Binder design notes: a 63-residue minibinder against AlbC

The target is the putative ABC transporter ATP-binding protein AlbC, from bacteria.

Target sequence: MFMQAGKVGKSASNEGEERRHLLSMKGLAAWYRAETDAVISNLNLEIGPHQIIGLVGLNGAGKSTLLHVLSGIHRHYSLERLLWKNEETSLTSPAFKRSRYTVFSEDESFEYFTFEEYVRHVFQSYGQEVRNEILDELVAGFKFQNYRNSFLGQLSMGSRRKAYLITGFALRPELLLLDEPVNGLDFESTEFLYRMMNEYRRHGAILFSSHVLESLCLTSDSIIILEAGSIRHTFLQGDMDPEFIRGVLNK

Starting binder: MKESKEIRKLKREIMKLIFDNGGSEKQIEEIIKMVKSKYGDDEIKSFEKFFRHALIFVSTFFD

A model of the two together, with the target as the first chain:
């Protein structure tokens, strides 16, 4: 280069500009009863392939609704365009379904399975073999050893959330969706979750919601403030100060 | 939830069938027919929300 400036290197700065988006969504609207009462209106979202994105906002802002739309469980929506790995697709396409997994804030659908049964069925549905070393490490990290053969319906809310978190991290989908994953966890489990989220960048992207600004700041590459069903602001890594973000939320 | 032991066992068996069959509409119809042949139409109304909810959740994994 100039190397003139004789350098060789612009590689690092150019890599960011050459990255493909993992998910690109435009014009999302979502509702529960009637489209006139939409909870989400004209929302645009971009997710990079190894990116952790945090969602924050007051109750009713649409955080869980957005995650539920992306998970496929919420079916009252419309959208202008959805790209997955830069190709047009739909939320119901098989390729997208096999590439995502959602840990919901509350989930009673699988109360009649033990944890071991649940994991086996999920992996079978994804066409994957359980990687026992990885599963065992996650079980140990959440101190879940004594619950492996418990029915999910017999677990406390916090322990049931650990069961779903363990499954999601063991499955390693390209997109992991987490709805309030910290809620109900003790301190040690929360610290372990942060380590697993930060390590997950090797495997895929995470989109998660949280009430806890420090959690968002410790894990996220960007933080999206959702207000009244649309994006109010996006904080990038250089702007992640809990006090500043809290100030914007409270205005 | 205050369910009889028999109903819980049946819901567990239905969930396994849904997972094993991937939740296709044809397989849903077969499961409904089997439940109706065993319990009749009036008794299966209690399964309605559970059954639809379970199929929706399983469908989030694949087809």
């Amino acid at each position: 280069m100039f190397m003139q400036a004789g350098k060789v290197g612009k590689s690092a700065s150019n890599e960011g500009e050459e990255r493909r988006h993992l998910l690109s969504m435009k014009g999302l609207a979502a509702w529960y009863r009637a489209e006139t009462d939409a909870v989400i209106s004209n929302l645009n979202l971009e997710i990079g392939p190894h990116q952790i994105i945090g969602l924050v906002g007051l109750n009713g802002a649409g955080k869980s609704t957005l995650l539920h739309v992306l998970s496929g469980i919420h079916r009252h929506y419309s959208l202008e365009r959805l790209l997955w790995k830069n190709e047009e697709t739909s939320l119901t396409s098989p390729a997208f379904k096999r590439s995502r997994y959602t840990v919901f804030s509350e989930d009673e659908s699988f109360e009649y399975f033990t944890f071991e049964e649940y994991v086996r069925h999920v992996f079978q549905s994804y066409g994957q073999e359980v990687r026992n070393e990885i599963l065992d490490e996650l079980v140990a990290g959440f101190k879940f050893q004594n619950y492996r053969n418990s029915f999910l319906g017999q677990l406390s809310m916090g322990s049931r959330r650990k069961a779903y978190l363990i499954t999601g991290f063991a499955l390693r989908p390209e997109l992991l969706l987490l709805d309030e994953p910290v809620n109900g966890l003790d301190f040690e489990s929360t610290e372990f979750l942060y380590r697993m989220m930060n390590e997950y960048r090797r495997h895929g992207a995470i989109l998660f919601s949280s009430h806890v600004l420090e959690s968002l700041c410790l894990t996220s590459d960007s933080i999206i403030i959702l207000e009244a069903g649309s994006i109010r602001h996006t904080f990038l890594q250089g702007d992640m100060d809990p006090e500043f973000i809290r100030g914007v939320l409270n205005k | 939830m205050k369910e009889s032991k028999e109903i819980r066992k049946l819901k567990r068996e239905i969930m396994k069938l849904i997972f094993d069959n991937g939740g296709s509409e044809k397989q849903i119809e077969e499961i409904i027919k089997m439940v109706k042949s065993k319990y009749g139409d009036d008794e299966i109304k209690s399964f309605e929300k559970f059954f639809r909810h379970a199929l929706i959740f399983v469908s989030t994994f694949f087809d």

Every structure, contact and binding effect described here came from computer prediction, so each is best read as a reasoned guess and not as a laboratory result.

1. The first variant carried M15K, a change in the binder's first helix that swapped a flexible, greasy side chain for a positively charged one. The starting design, which served as the first reference, had no dependable predicted placement on the target, so the contacts of Met15 could not be named. M15K was computed to be plainly unfavorable, and the reference stayed as it was. Lys15 could not be placed reliably either, so the contacts offer no explanation.

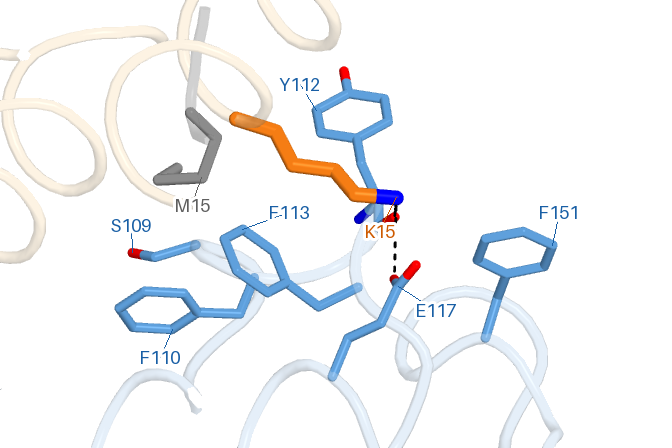
Close-up of M15K, with the old side chain in gray, the new one in orange and target residues in blue, among them Phe110, Tyr112 and Phe113. The close-ups each come from a single predicted structure, whose polar contacts are dashed; the description keeps to bonds found in a majority of the models.

2. The next variant tested I56Y in the binder's third helix, replacing a branched aliphatic side chain with a larger aromatic one that carries a hydroxyl. As before, the contacts of Ile56 in the reference were unresolved. The change was predicted to be tolerated, with binding about the same, and it was not carried forward. No reliable contacts were modelled for Tyr56, so how the larger ring was accommodated remains unknown.

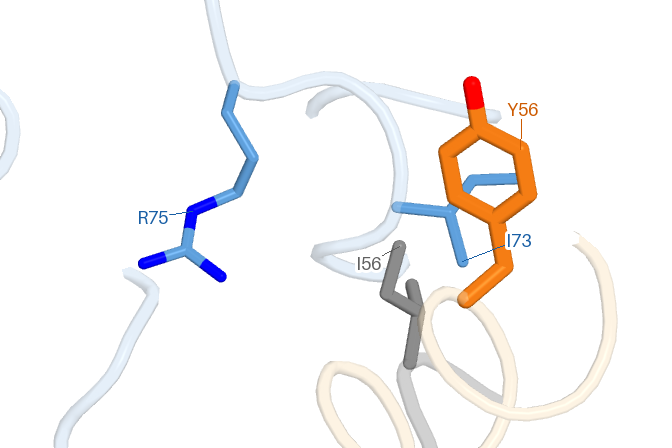
Close-up of I56Y, with the target's Ile73 and Arg75.

3. R8W altered the binder's first helix near its start, trading a long, charged side chain for a broad aromatic one. What Arg8 touched in the reference could not be said with confidence. The change was predicted to strengthen binding plainly, and the variant became the new reference. Trp8 was modelled against the target's Tyr112 and Phe151. A likely reason is that a large aromatic side chain suits these two aromatic neighbors better than a charged one does.

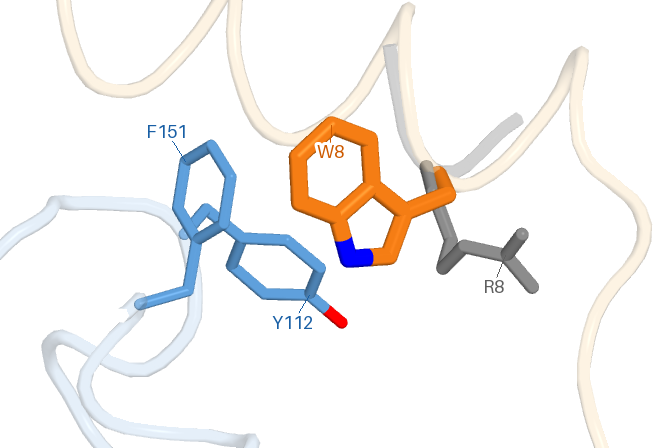
Close-up of R8W, with the target's Tyr112 and Phe151.

4. This variant combined R12L, in the first helix, with D20E, in the loop that follows it. In the reference, Arg12 was well occupied: its side chain hydrogen-bonded to the backbone of the target's Tyr112, lay against Tyr112 and Phe151, and formed a salt bridge with Glu117. Asp20 made only marginal contact with the target's His121. Together the changes were predicted to be severely damaging, and neither was kept. The variant's interface could not be modelled dependably. Leucine cannot form a salt bridge with Glu117, which may account for much of the loss, but the pair was not separated and D20E could have contributed.

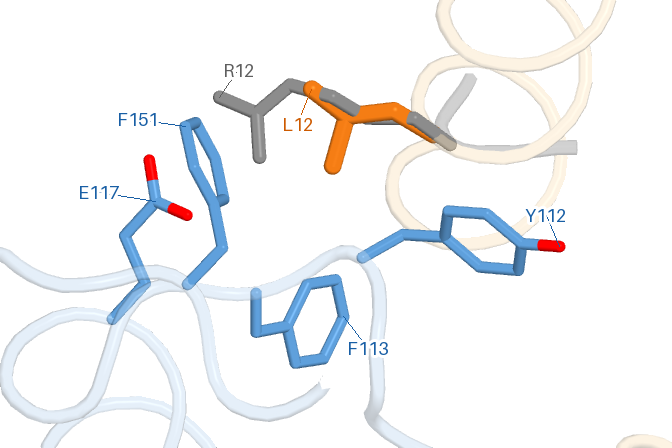
Close-up of R12L, with the target's Tyr112, Phe113, Glu117 and Phe151.

5. Two changes between aliphatic side chains came together here: M15L in the first helix and I56L in the third. Met15 had rested on the target's Phe113, and Ile56 on its Ile73. The pair was computed to be highly favorable, and both changes entered the reference. Leu15 now reached Phe110 as well as Phe113, while Leu56 stayed on Ile73. Elsewhere, the binder's Phe57 gained contact with the target's Ile73, Phe104 and Asp107, although the binder's Glu25 lost a salt bridge with Arg75 and its His53 moved off Ser109. The broader nonpolar contact may explain the gain, but this variant alone could not divide the credit between the two leucines.

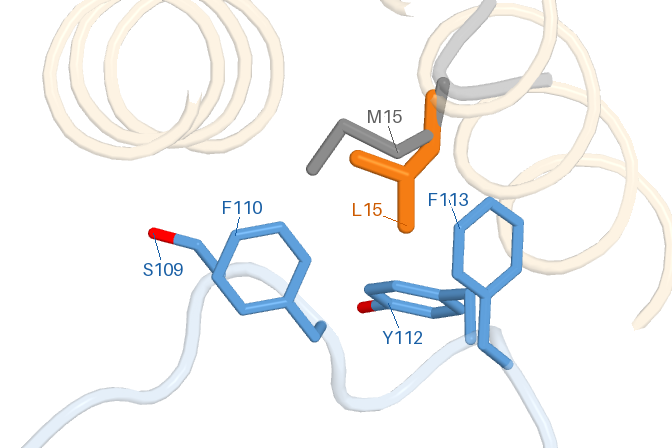
Close-up of M15L, with the target's Ser109, Phe110, Tyr112 and Phe113.

6. K11M and F57L were tried together. Lys11, in the first helix, lay along the target's Tyr112. Phe57, in the third helix, touched Ile73, Phe104, Asp107, Ser109 and Phe110 of the target. The combination was predicted to weaken binding greatly, so the reference kept Lys11 and Phe57. No trustworthy interface was modelled for the variant. Loss of the aromatic ring at position 57 is one possible cause, but the pair could not show how much each change mattered.

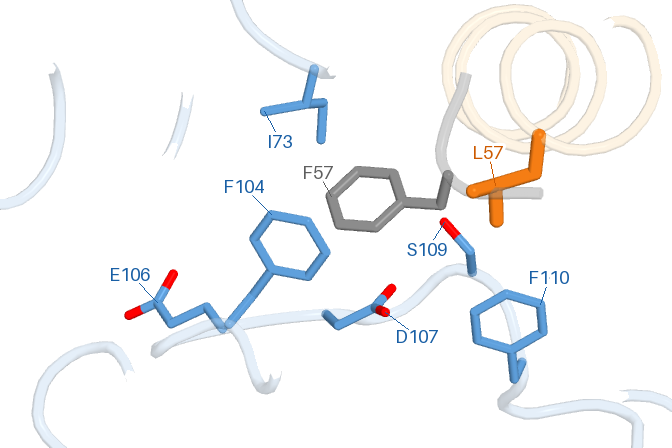
Close-up of F57L, laid onto the earlier design's pose, with target residues including Ile73, Phe104 and Phe110.

7. N21L placed a greasy side chain in the loop after the first helix, where Asn21 had made no lasting contact with the target. The change was computed to be plainly unfavorable, and Asn21 was retained. Leu21 found no stable target contact either. The interface therefore does not explain the result; an effect on the binder itself is possible but was not shown.

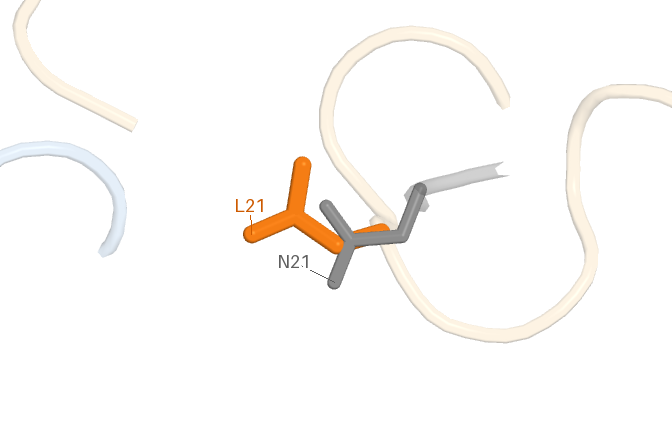
Close-up of N21L, with no target residue near enough to be drawn.

8. K11L and L15V altered two positions in the first helix. In the reference, Lys11 lay on the target's Tyr112 and Leu15 on its Phe110 and Phe113. The pair was predicted to be severely damaging, and the reference was left unchanged. The variant had no dependable predicted placement, so its new contacts are unknown. Valine is smaller than leucine and may have filled the space beside the two phenylalanines less well, but the share due to K11L remains open.

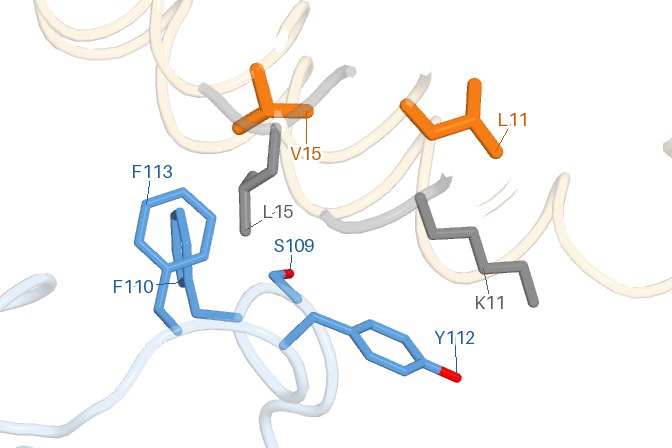
Close-up of L15V and K11L, with the target's Ser109, Phe110, Tyr112 and Phe113.

9. L15I tested the shape of the side chain at position 15, since isoleucine has the same atoms as leucine but branches closer to the backbone. Leu15 was touching the target's Phe110 and Phe113. The change was predicted to weaken binding plainly, and Leu15 stayed. Ile15 kept both phenylalanine contacts, and the binder's Phe50 even gained one with the target's Ser109. The contacts alone do not explain the loss, though the different branching may have fitted less well.

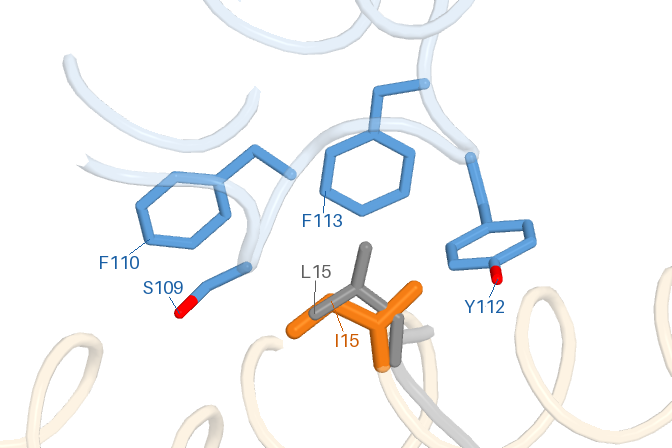
Close-up of L15I, with the target's Ser109, Phe110, Tyr112 and Phe113.

10. L15M put methionine back at position 15 while leaving Leu56 in place. The residue being replaced, Leu15, again sat on the target's Phe110 and Phe113. This change was computed to be strongly unfavorable, and the reference held. Met15 kept both contacts and added Ser109, while the binder's Phe61 lost its contact with the target's Tyr118. More contact at position 15 did not bring better predicted binding. Methionine's greater flexibility is a possible reason, but the contacts do not settle it.

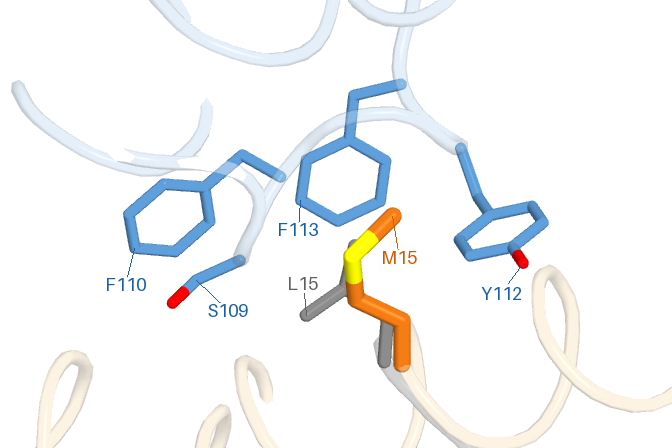
Close-up of L15M, with the target's Ser109, Phe110, Tyr112 and Phe113.

11. V58A trimmed a side chain in the third helix, where Val58 rested on the target's Phe110. The change was predicted to be tolerated, leaving binding about the same, and Val58 remained in the reference. Ala58 had only slight contact with Phe110. Nearby, the binder's Arg12 gained Phe151 and its Leu15 gained Tyr112, while Lys16 lost Phe113 and Thr60 lost Ile73. The binder's Phe62 exchanged its contact with Pro94 for a backbone hydrogen bond to Lys97. These mixed shifts are consistent with little net effect.

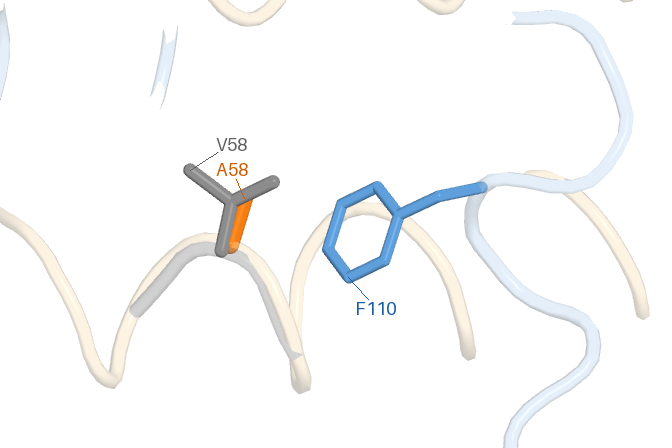
Close-up of V58A, with the target's Phe110.

12. F19Y added a hydroxyl to an aromatic side chain near the end of the first helix. Phe19 had been in contact with the target's Phe110, Phe113 and His121. The change was predicted to be plainly damaging, and phenylalanine was retained. Tyr19 kept all of those contacts. Around it, the binder's Arg12 gained Phe151 and Leu15 gained Tyr112, while Lys16 lost Phe113. A polar hydroxyl in a largely aromatic setting may carry a cost that a list of contacts does not reveal.

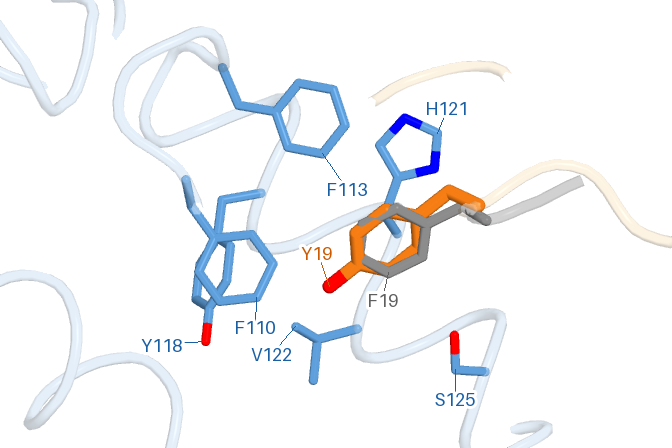
Close-up of F19Y, with target residues including Phe110, Phe113 and His121.

13. F57L was tested here on its own. As before, Phe57 touched the target's Ile73, Phe104, Asp107, Ser109 and Phe110. The single change was predicted to weaken binding greatly, and Phe57 stayed. Leu57 held on to Ile73, Phe104 and Phe110 but lost Asp107 and Ser109. The binder's His53 gained a hydrogen bond to Ser109, yet Phe61 came away from Tyr118 and Phe62 lost its side-chain packing on Pro94 and Lys97, keeping only a new backbone hydrogen bond to Lys97. The smaller, non-aromatic side chain probably covered this part of the target less fully. The result also shows that F57L was enough by itself to cause a large predicted loss, though it does not clear K11M.

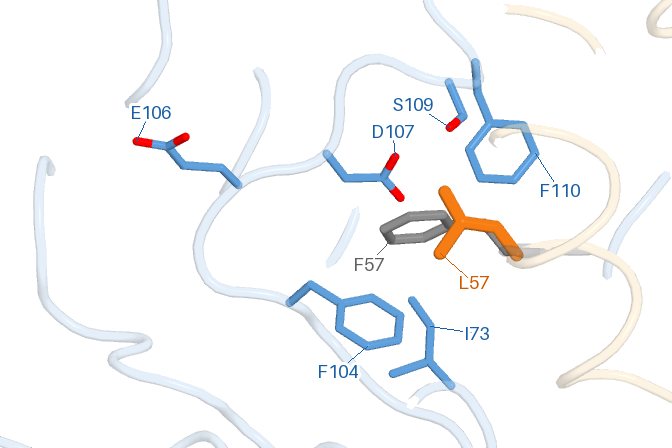
Close-up of F57L, with target residues including Ile73, Phe104, Asp107, Ser109 and Phe110.

14. K16F replaced a charged side chain in the first helix with an aromatic one. Lys16 had lain against the target's Phe113. The change was computed to be plainly favorable, and the variant became the reference. Phe16 kept Phe113 and added His121. The binder's Arg12 also gained Phe151, Leu15 gained Tyr112, and the backbone of Phe61 formed a hydrogen bond to Lys97. An aromatic ring probably suits Phe113 and His121 better than a lysine does.

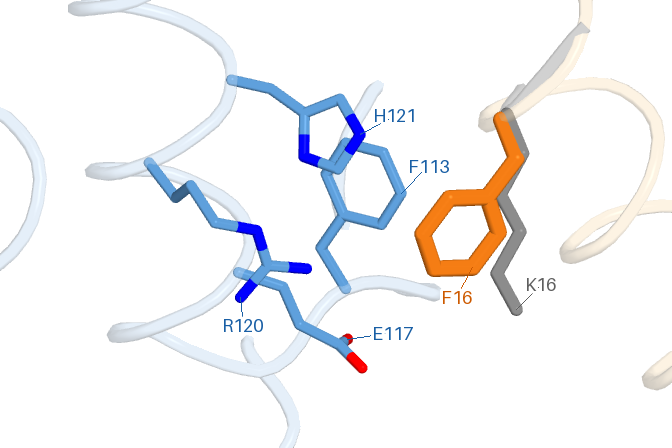
Close-up of K16F, with the target's Phe113, Glu117, Arg120 and His121.

15. F61I changed the loop near the binder's end. Phe61 packed among the target's Tyr101, Phe110, Tyr118, Val122 and Tyr126, and its backbone hydrogen-bonded to Lys97. The change was predicted to be plainly damaging, so the reference kept Phe61. Ile61 retained only Tyr101 and Tyr126, and the backbone hydrogen bond was gone. The binder's Thr60 meanwhile traded Ser71 for Phe104. The smaller aliphatic side chain likely filled this mostly aromatic pocket less well.

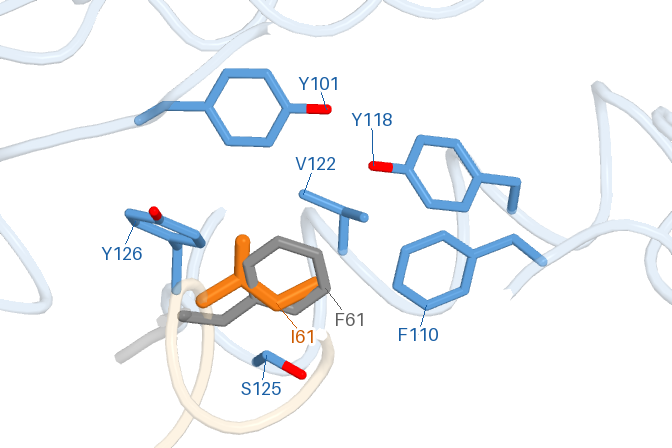
Close-up of F61I, with target residues including Tyr101, Phe110, Tyr118, Val122 and Tyr126.

The best design overall was the K16F variant, which carries R8W, M15L, K16F and I56L. It was predicted to bind far better than the starting design.

Final binder: MKESKEIWKLKREILFLIFDNGGSEKQIEEIIKMVKSKYGDDEIKSFEKFFRHALLFVSTFFD

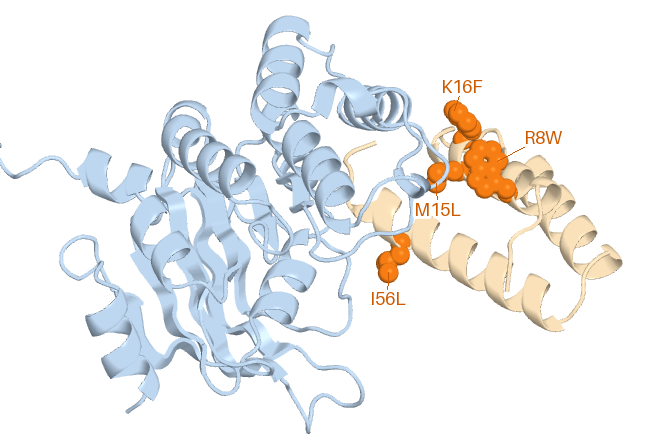
The whole final complex, with the target in pale blue, the binder in pale orange and the side chains that differ from the start as orange spheres.

What this target wants from a binder

The predictions favor a largely nonpolar, aromatic-rich surface supported by a few well-placed charges. On the first helix, Trp8 suits the target's Tyr112 and Phe151, while Phe16 and Phe19 suit Phe113 and His121. Position 16 favored phenylalanine over lysine, and position 19 favored it over tyrosine. Position 15, facing Phe110, Tyr112 and Phe113, calls for leucine: isoleucine and methionine each did worse alone, valine did worse alongside K11L, and lysine did worse in the starting design.

On the third helix and the loop after it, Phe57 and Phe61 appear to be key anchors, and smaller aliphatic replacements are best avoided. Position 58 looks more forgiving, since alanine was tolerated. Leu56 belongs to the best design, but its own contribution was never isolated.

Arg12 is worth keeping for its modelled salt bridge with Glu117, although its only test also included D20E. Lys11 is likewise unresolved, having been changed only in pairs. Asp63, modelled in a salt bridge with Lys97, was not tested. Finally, a greasy residue away from the interface is no safe bet, as N21L suggests: the predictions favor nonpolar bulk where the target can meet it.